Design review: a nanobody against an ABM domain-containing protein

The starting design was a 122-residue nanobody that sat against a mostly helical face of an ABM domain-containing protein from Alphaproteobacteria.

Target sequence: MIIVTGAFTAHPDTIGRLMEICVAHSRRSRMELGCIKHHVYANCEDPLKLFFYEEWTDEDALRAHFNVPESNAFVAEARSLAADGVGPTVFTGDRQ

Starting design: QVQLVETGGGLVQAGGSLRLSCAASGNIFDGLILGWYRQAPGKQRELVAAIAGGGFLKYADSVQGRFTISRDNAKNAVYLQMNSLTPEDTAVYFCNALMFPSPRSLRLRDYWGQGTQVTVSS

Modelled complex:
Amino acid sequence: MIIVTGAFTAHPDTIGRLMEICVAHSRRSRMELGCIKHHVYANCEDPLKLFFYEEWTDEDALRAHFNVPESNAFVAEARSLAADGVGPTVFTGDRQ
Amino acid sequence: QVQLVETGGGLVQAGGSLRLSCAASGNIFDGLILGWYRQAPGKQRELVAAIAGGGFLKYADSVQGRFTISRDNAKNAVYLQMNSLTPEDTAVYFCNALMFPSPRSLRLRDYWGQGTQVTVSS
């Protein structure tokens, strides 16, 4: 199982659009083969910070995700709207 | 390892045009996102233009309609056509590629060129 995290910090004037495209990206990504979880969360202590938590069945599923044109379009637009970003950060591990 | 080299910068009069080129060694055109950024003196680096799969294009508002990003996979190159230049376009321009460093990597990496100076005189 592969866990992926990512984060963006928006500007005050871009947070609305960034949230919109983040939600759309998660909804579309959850329909991909091998996507177990894909959700975006707002930081309750800083409303400009958005966090992604993702679970994928294996490396092939995650790599297929990174080749989806709509996913790449999202990343390009999110990078243009964000003041800062972290990730994606990929973790591998065994399930309990 | 990917290396990016920008060319085509220089001095141009306001209203003029330049075409920037980014030559790559390695497999840049399996890249997820290719882009041009710029940094003016005393300012943060900012996105100018990006191109991604599926025909996605993004431009900064300040360059929309004046600048065009393009790619040529056969030449392993990315271009920025800059028209109707103004002194506010004066900056160091950087080529960027967001891609995996190898076929087996899961770590997405940014690669940057050294930059090329564009100076627009009034």

All structures and outcomes here are computational: a prediction, not an assay, decided each call. Numbering runs sequentially along each chain, without an antibody scheme.

The binder's CDR1 residues L32 and I33 covered target F66, N72, V75 and A76, while CDR2 lay along the helix from target N72 to S80. CDR3 reached target E59, F66, P88 and V90 and made backbone hydrogen bonds to target R63. Target R79 formed hydrogen bonds with binder Y37 and N96 and a salt bridge with binder D110. Each candidate carried substitutions in the incumbent, the best design up to that point, and was compared with it.

Candidate 1. L98->R changed a CDR3 leucine that rested against target R79. The predicted call was a large reduction in binding, and the starting design stayed. The complex could not be modelled reliably, so there were no contacts to read, but a positive charge beside the target's arginine was a plausible cause.

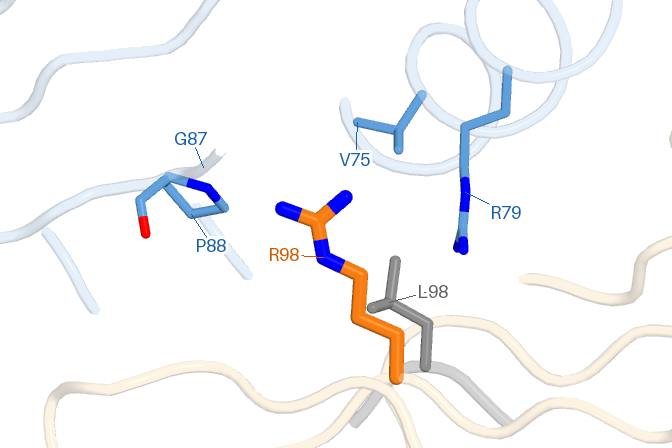
L98->R near target V75, R79 and P88, with the old side chain gray, the new one orange and target residues blue. Dashes in these pictures mark polar contacts in a single prediction; some don't hold up in repeat predictions, and the text doesn't count them.

Candidate 2. K58->V replaced a CDR2 lysine lying against target S80. It improved predicted binding and became the incumbent. The valine met target A76, and binder L108 gained target F66, although binder L32 lost target N72 and binder F56 lost A76. A short hydrophobic side chain probably suited the small alanine's surface better than a long, charged one.

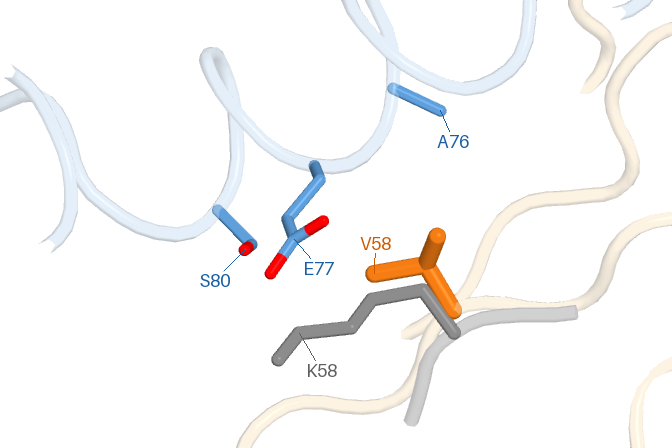
K58->V with target A76, E77 and S80.

Candidate 3. F29->S/G53->T changed a CDR1 phenylalanine with no consistent target contact and a CDR2 glycine that grazed target P69 and N72. The binder was predicted to be tighter than the incumbent, and both substitutions were carried forward. S29 stayed off the target, while T53 formed a hydrogen bond to target N72. That bond was the likelier source of the gain, though this pair could not separate the effects.

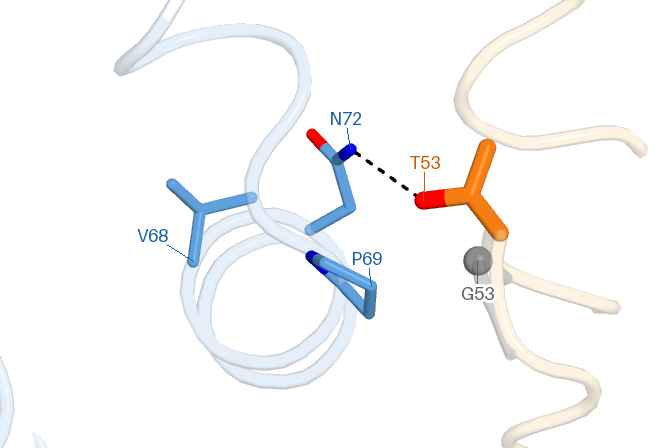
G53->T with target V68, P69 and N72.

Candidate 4. A52->V/L98->R altered the CDR2 alanine against target N72 and the leucine that now only brushed target V75 and R79. With both in place, affinity was expected to fall sharply. No dependable binding geometry emerged. The arginine was again suspect, but the valine's share could not be judged here.

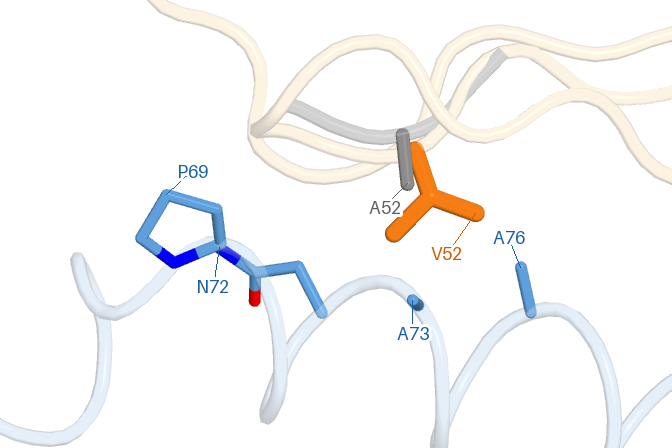
A52->V laid onto the earlier design's pose, with target P69, N72, A73 and A76.

Candidate 5. G54->K/L106->P changed a CDR2 glycine at the edge of target P69 and a CDR3 leucine nestled against target E59, L62 and V90. The prediction was for greatly reduced binding. K54 still only skimmed P69. P106 kept V90, adding a backbone hydrogen bond, but no longer reached E59 or L62. The binder shifted, its I33 leaving target A76 and its L47 leaving target R79 and S80. Proline's short reach and constrained backbone may have been responsible, although it was not tested alone.

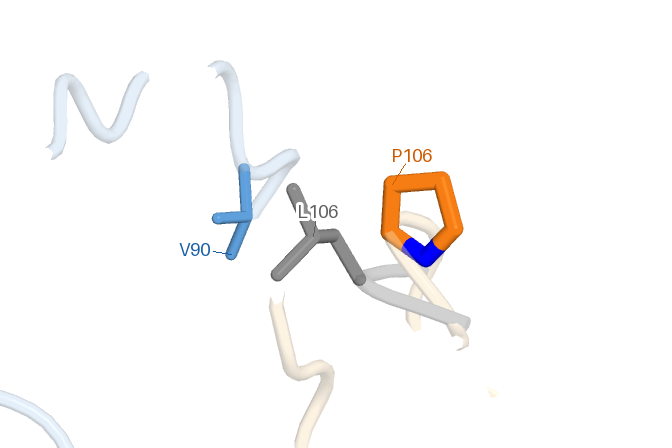
L106->P with target V90, the old binder laid onto the new pose.

Candidate 6. A52->V, on its own, enlarged the alanine that sat against target N72. It weakened predicted binding. The valine kept N72 and added target P69, but binder F56 lost target A73 and framework L47 lost target R79 and S80. Despite new hydrogen bonds elsewhere, the branched side chain seemed to unsettle the binder's fit along the helix.

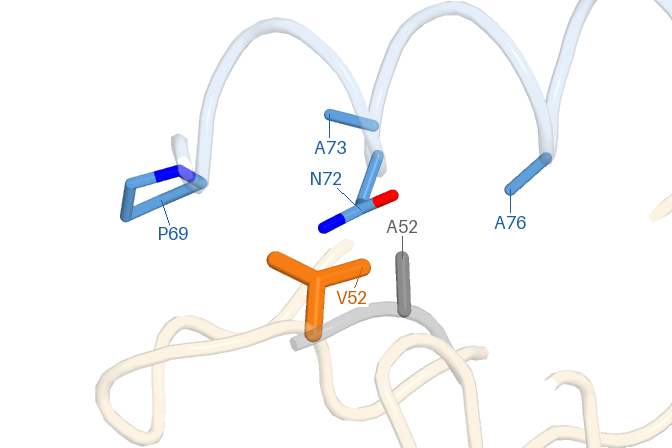
A52->V with target P69, N72, A73 and A76.

Candidate 7. A52->V/F56->I/L98->R changed the binder's contacts with target N72 and A73, respectively, and its light touch on V75 and R79. This binder was predicted to be far looser than the incumbent. Its placement was too uncertain to interpret. The valine and arginine had each fared poorly alone, so little could be learned about the isoleucine.

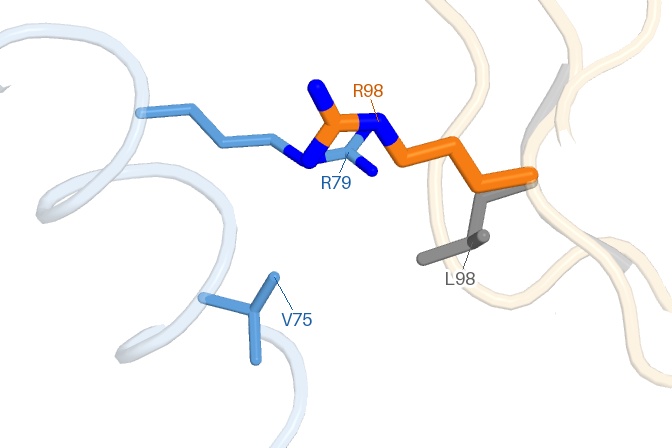
L98->R laid onto the earlier design's pose, with target V75 and R79.

Candidate 8. F56->I/L98->R/R107->D replaced the phenylalanine on target A73, the leucine near target V75 and R79, and a CDR3 arginine with no regular partner. Affinity was expected to fall. I56 touched target P69 and A73, D107 stayed clear of the target, and R98 pressed against R79, bringing like charges together. The loss was smaller than in the earlier R98 candidates. Reversing the charge at 107 may have eased the repulsion, but the contacts did not establish that.

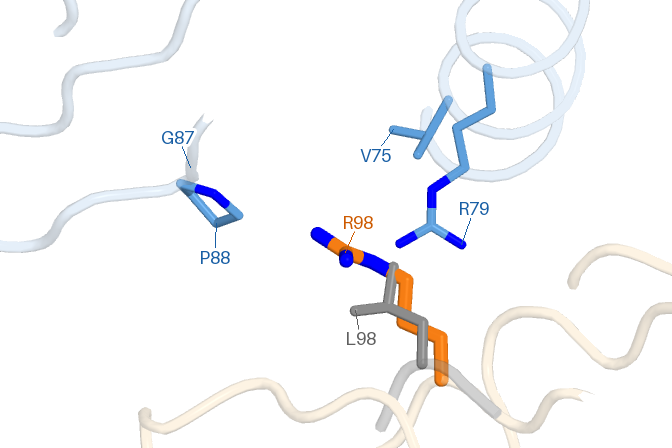
L98->R with target V75, R79, G87 and P88.

Candidate 9. L98->R was tried alone again, this time in the incumbent, where the leucine lightly met target V75 and R79. The predicted call was much weaker binding. R98 lay against V75 with its charge close to R79, and binder R104 lost its backbone hydrogen bond to target R63. With no other substitution present, repulsion between the arginines was the most economical explanation.

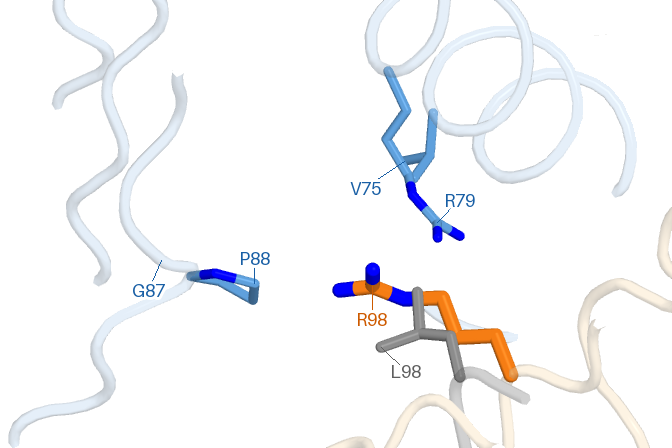
The single substitution L98->R with target V75, R79, G87 and P88.

Candidate 10. V58->F enlarged the valine that rested on target A76 and E77. It weakened predicted binding severely. The ring lay on E77 and S80, leaving A76, while binder F56 picked up target P69 and E70 and binder L47 lost target R79. Since valine had also beaten lysine, this position appeared to need compactness, and hydrophobicity alone was not enough.

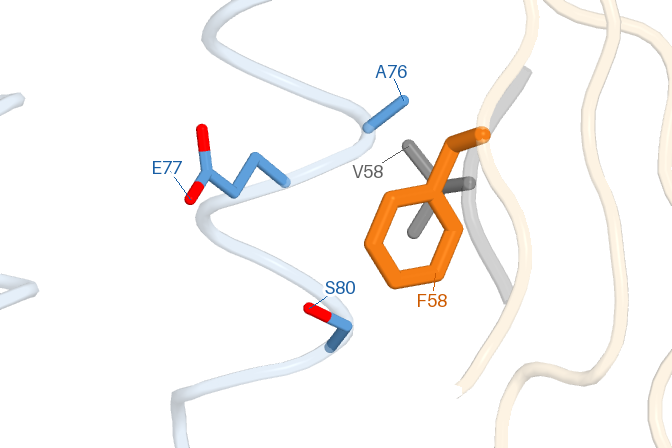
V58->F with target A76, E77 and S80.

Candidate 11. L32->N/L108->A replaced leucines in CDR1 and CDR3 that both leaned on target F66. The modelled binder was much looser than the incumbent. N32 kept only a marginal contact with F66, and A108 moved to target G87 and P88, forming a backbone hydrogen bond with the latter. The binder shifted, with its I33 losing target A76 and its L47 losing target R79 and S80. Stripping hydrophobic cover from F66 probably mattered, though neither substitution could be singled out.

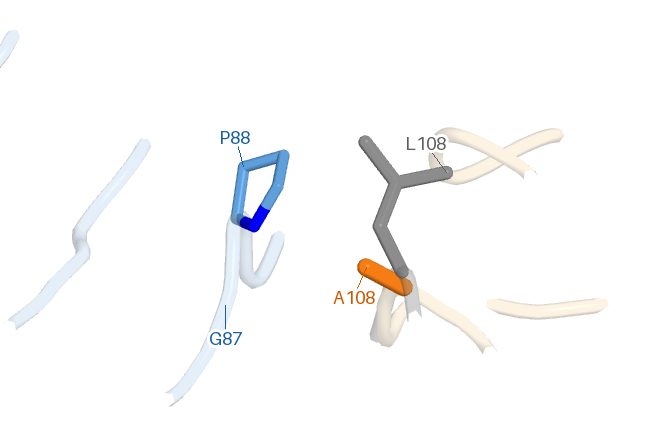
L108->A with target G87 and P88, the old binder laid onto the new pose.

Candidate 12. I33->D/S105->Q/L108->Y changed the isoleucine on target V75 and A76, the serine whose backbone bonded to target R63, and the leucine on target F66. Predicted affinity dropped steeply, and no trustworthy arrangement of the complex was found. Aspartate against a nonpolar patch would be costly, and tyrosine might have crowded F66, but both explanations remained conjecture.

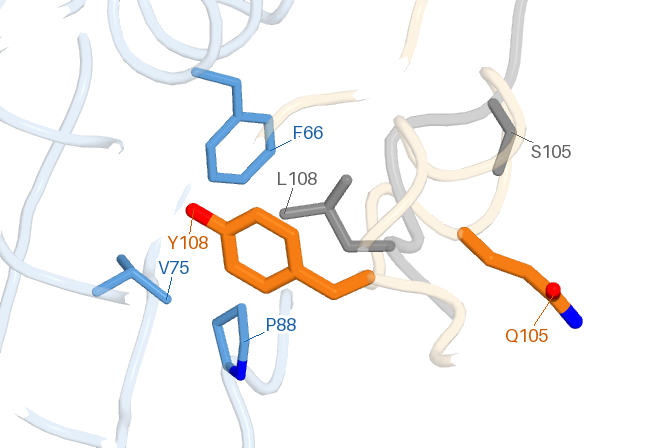
L108->Y and S105->Q with target F66, V75 and P88.

Candidate 13. P101->D/P103->Y/L106->I changed three CDR3 residues: P101 had no lasting target contact, P103 made a backbone hydrogen bond to target R63, and L106 lay against target E59, L62 and V90. The predicted call was enhanced binding, and this became the incumbent. I106 kept the leucine's partners, while D101 and Y103 had no consistent ones. The backbone bonds from binder positions 103 and 104 to R63 disappeared, but binder F100 gained target R63 and N67. Removing the prolines may have let the loop settle differently, though no single substitution could yet take credit.

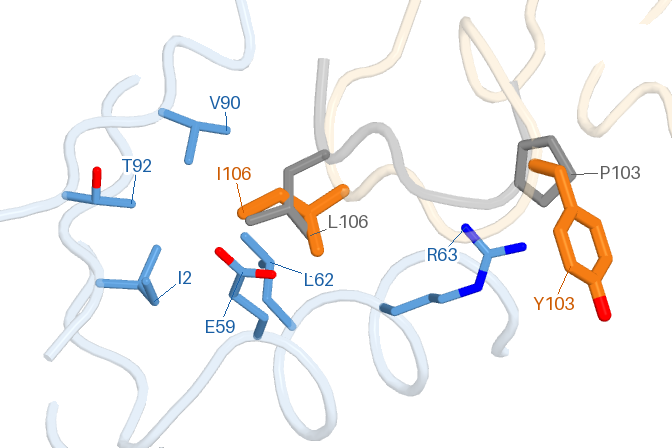
L106->I and P103->Y with target I2, E59, L62, R63, V90 and T92.

Candidate 14. I33->V/A52->W/F100->P altered the isoleucine on target N72, V75 and A76, the alanine on N72, and the phenylalanine across target R63, F66 and N67. Together they greatly weakened predicted binding and left the binder without a credible position. Tryptophan probably overfilled a site where even valine had done worse, and proline removed a broad aromatic contact, but the effects could not be separated.

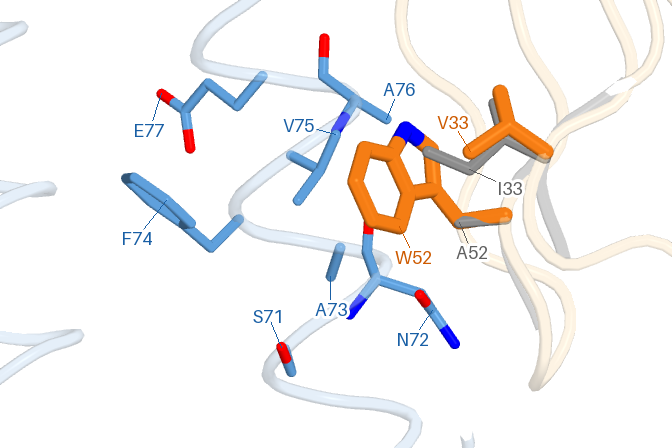
A52->W and I33->V laid onto the earlier design's pose, with target residues S71 to E77.

Candidate 15. I106->L restored the original leucine where isoleucine touched target E59, L62 and V90. The binder was predicted to be looser than the incumbent. Leucine kept E59 and L62 but traded V90 for target R63. This reversal showed that isoleucine itself contributed in the altered loop, probably because its branching held the nonpolar contact with V90.

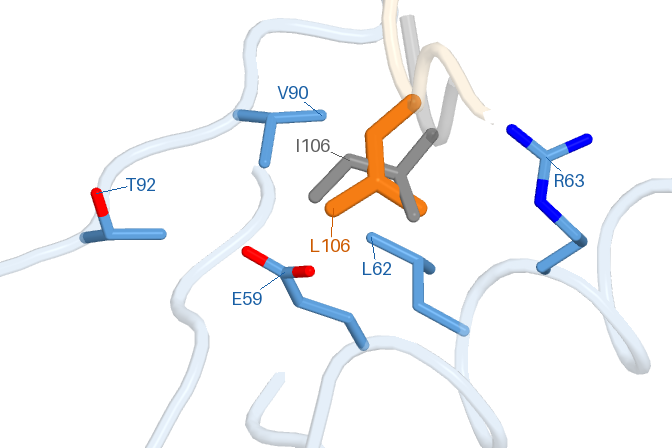
I106->L with target E59, L62, R63, V90 and T92.

Candidate 16. F56->Y/L98->M/L108->T changed the phenylalanine on target A73, the leucine grazing target R79, and the leucine between target F66 and P88. With these, affinity was expected to decline. Y56 added target P69, M98 made only faint contact with target N72 and R79, and T108 kept F66 but lost P88. The shorter, more polar threonine was a plausible cause, though it was not isolated.

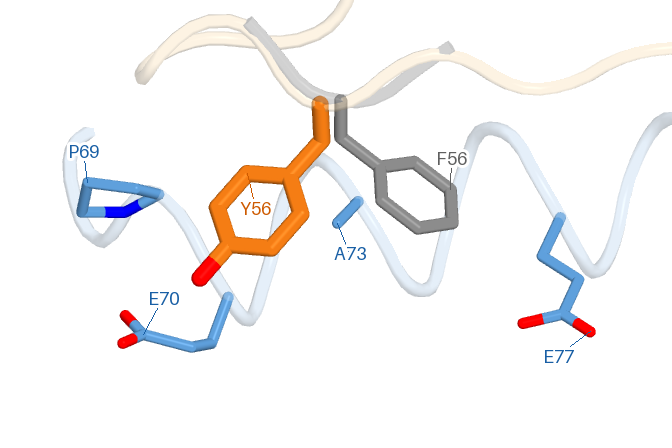
F56->Y with target P69, E70, A73 and E77.

Candidate 17. L98->Y/D110->R replaced the leucine at the margin of target R79 and the CDR3 aspartate that formed a salt bridge with it. The prediction was a large reduction in binding. Y98 only brushed target V75 and P88, R110 put positive charge beside R79, and binder I106 lost target L62. Turning an attraction into a repulsion was the likely main cost, although the tyrosine may have added to it.

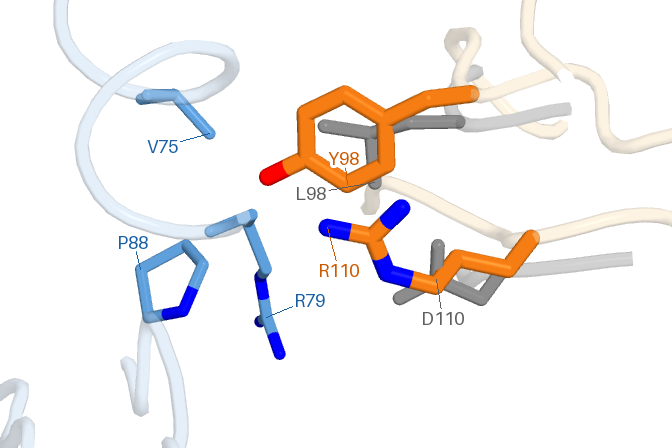
D110->R and L98->Y with target V75, R79 and P88.

Candidate 18. L98->F put an aromatic ring in place of the leucine that just reached target R79. It had essentially no effect on predicted binding, and the incumbent stayed. The ring lay against target R79 and P88 without evident benefit. Its tolerance suggested that arginine's trouble here had been charge more than size.

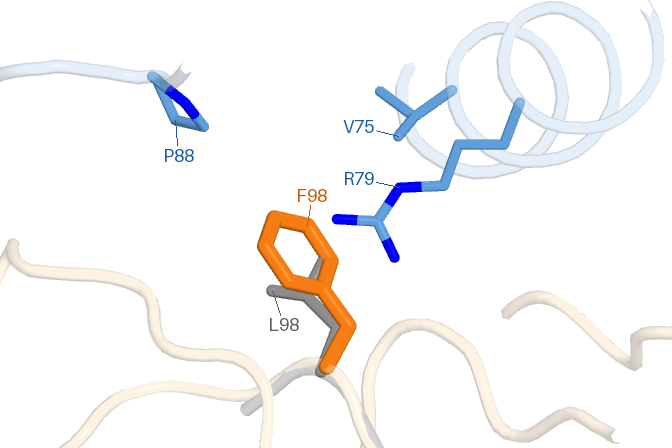
L98->F with target V75, R79 and P88.

Candidate 19. T53->G/I106->L reverted the threonine bonded to target N72 and the isoleucine on target E59, L62 and V90. This binder was predicted to be far looser than the incumbent. G53 lost the hydrogen bond, L106 again exchanged V90 for target R63, and binder F100 lost target N67. Because I106->L alone had cost less, the threonine appeared to contribute in its own right, probably through its bond to N72.

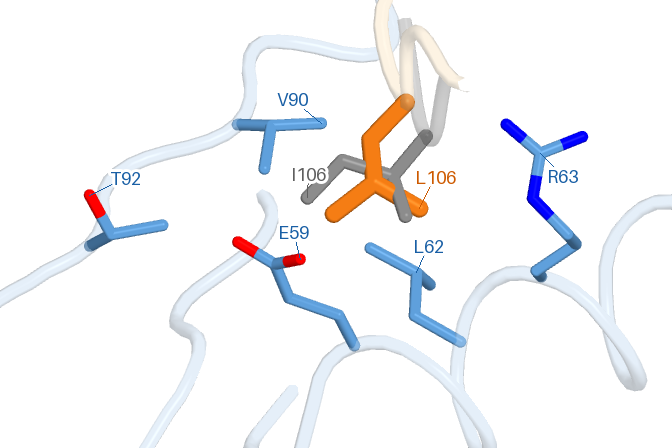
I106->L with target E59, L62, R63, V90 and T92.

The best design overall was candidate 13, which carried F29->S/G53->T/K58->V/P101->D/P103->Y/L106->I. It was predicted to bind far better than the starting design, with a confidently modelled interface.

Final design: QVQLVETGGGLVQAGGSLRLSCAASGNISDGLILGWYRQAPGKQRELVAAIATGGFLVYADSVQGRFTISRDNAKNAVYLQMNSLTPEDTAVYFCNALMFDSYRSIRLRDYWGQGTQVTVSS

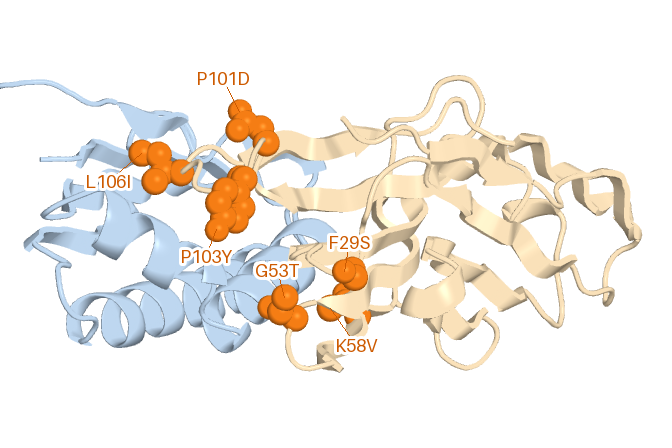
The whole final complex, with the target pale blue, the binder pale orange and side chains that differ from the start as orange spheres.

Along the target helix from N72 to S80, the predictions favored a close fit with compact side chains: alanine at binder position 52, a hydrogen-bonding threonine at 53 for target N72, and valine at 58 for target A76 and E77. Binder I33, F56 and framework L47 completed that surface. In CDR3 they favored isoleucine at 106 against target E59, L62 and V90. The best design also kept F100 and L108 around target F66, the S105 backbone bond to target R63, and the D110 salt bridge to target R79, although those binder positions, like 33 and 56, were only ever changed in combination. Position 98 accepted an uncharged leucine or phenylalanine about equally.

The clearest thing to avoid was positive charge near target R79, at binder position 98 and probably at 110. The predictions also disfavored added bulk at 52 or 58, and combinations that put proline at 100 or 106, charge at 33, or less hydrophobic cover around target F66.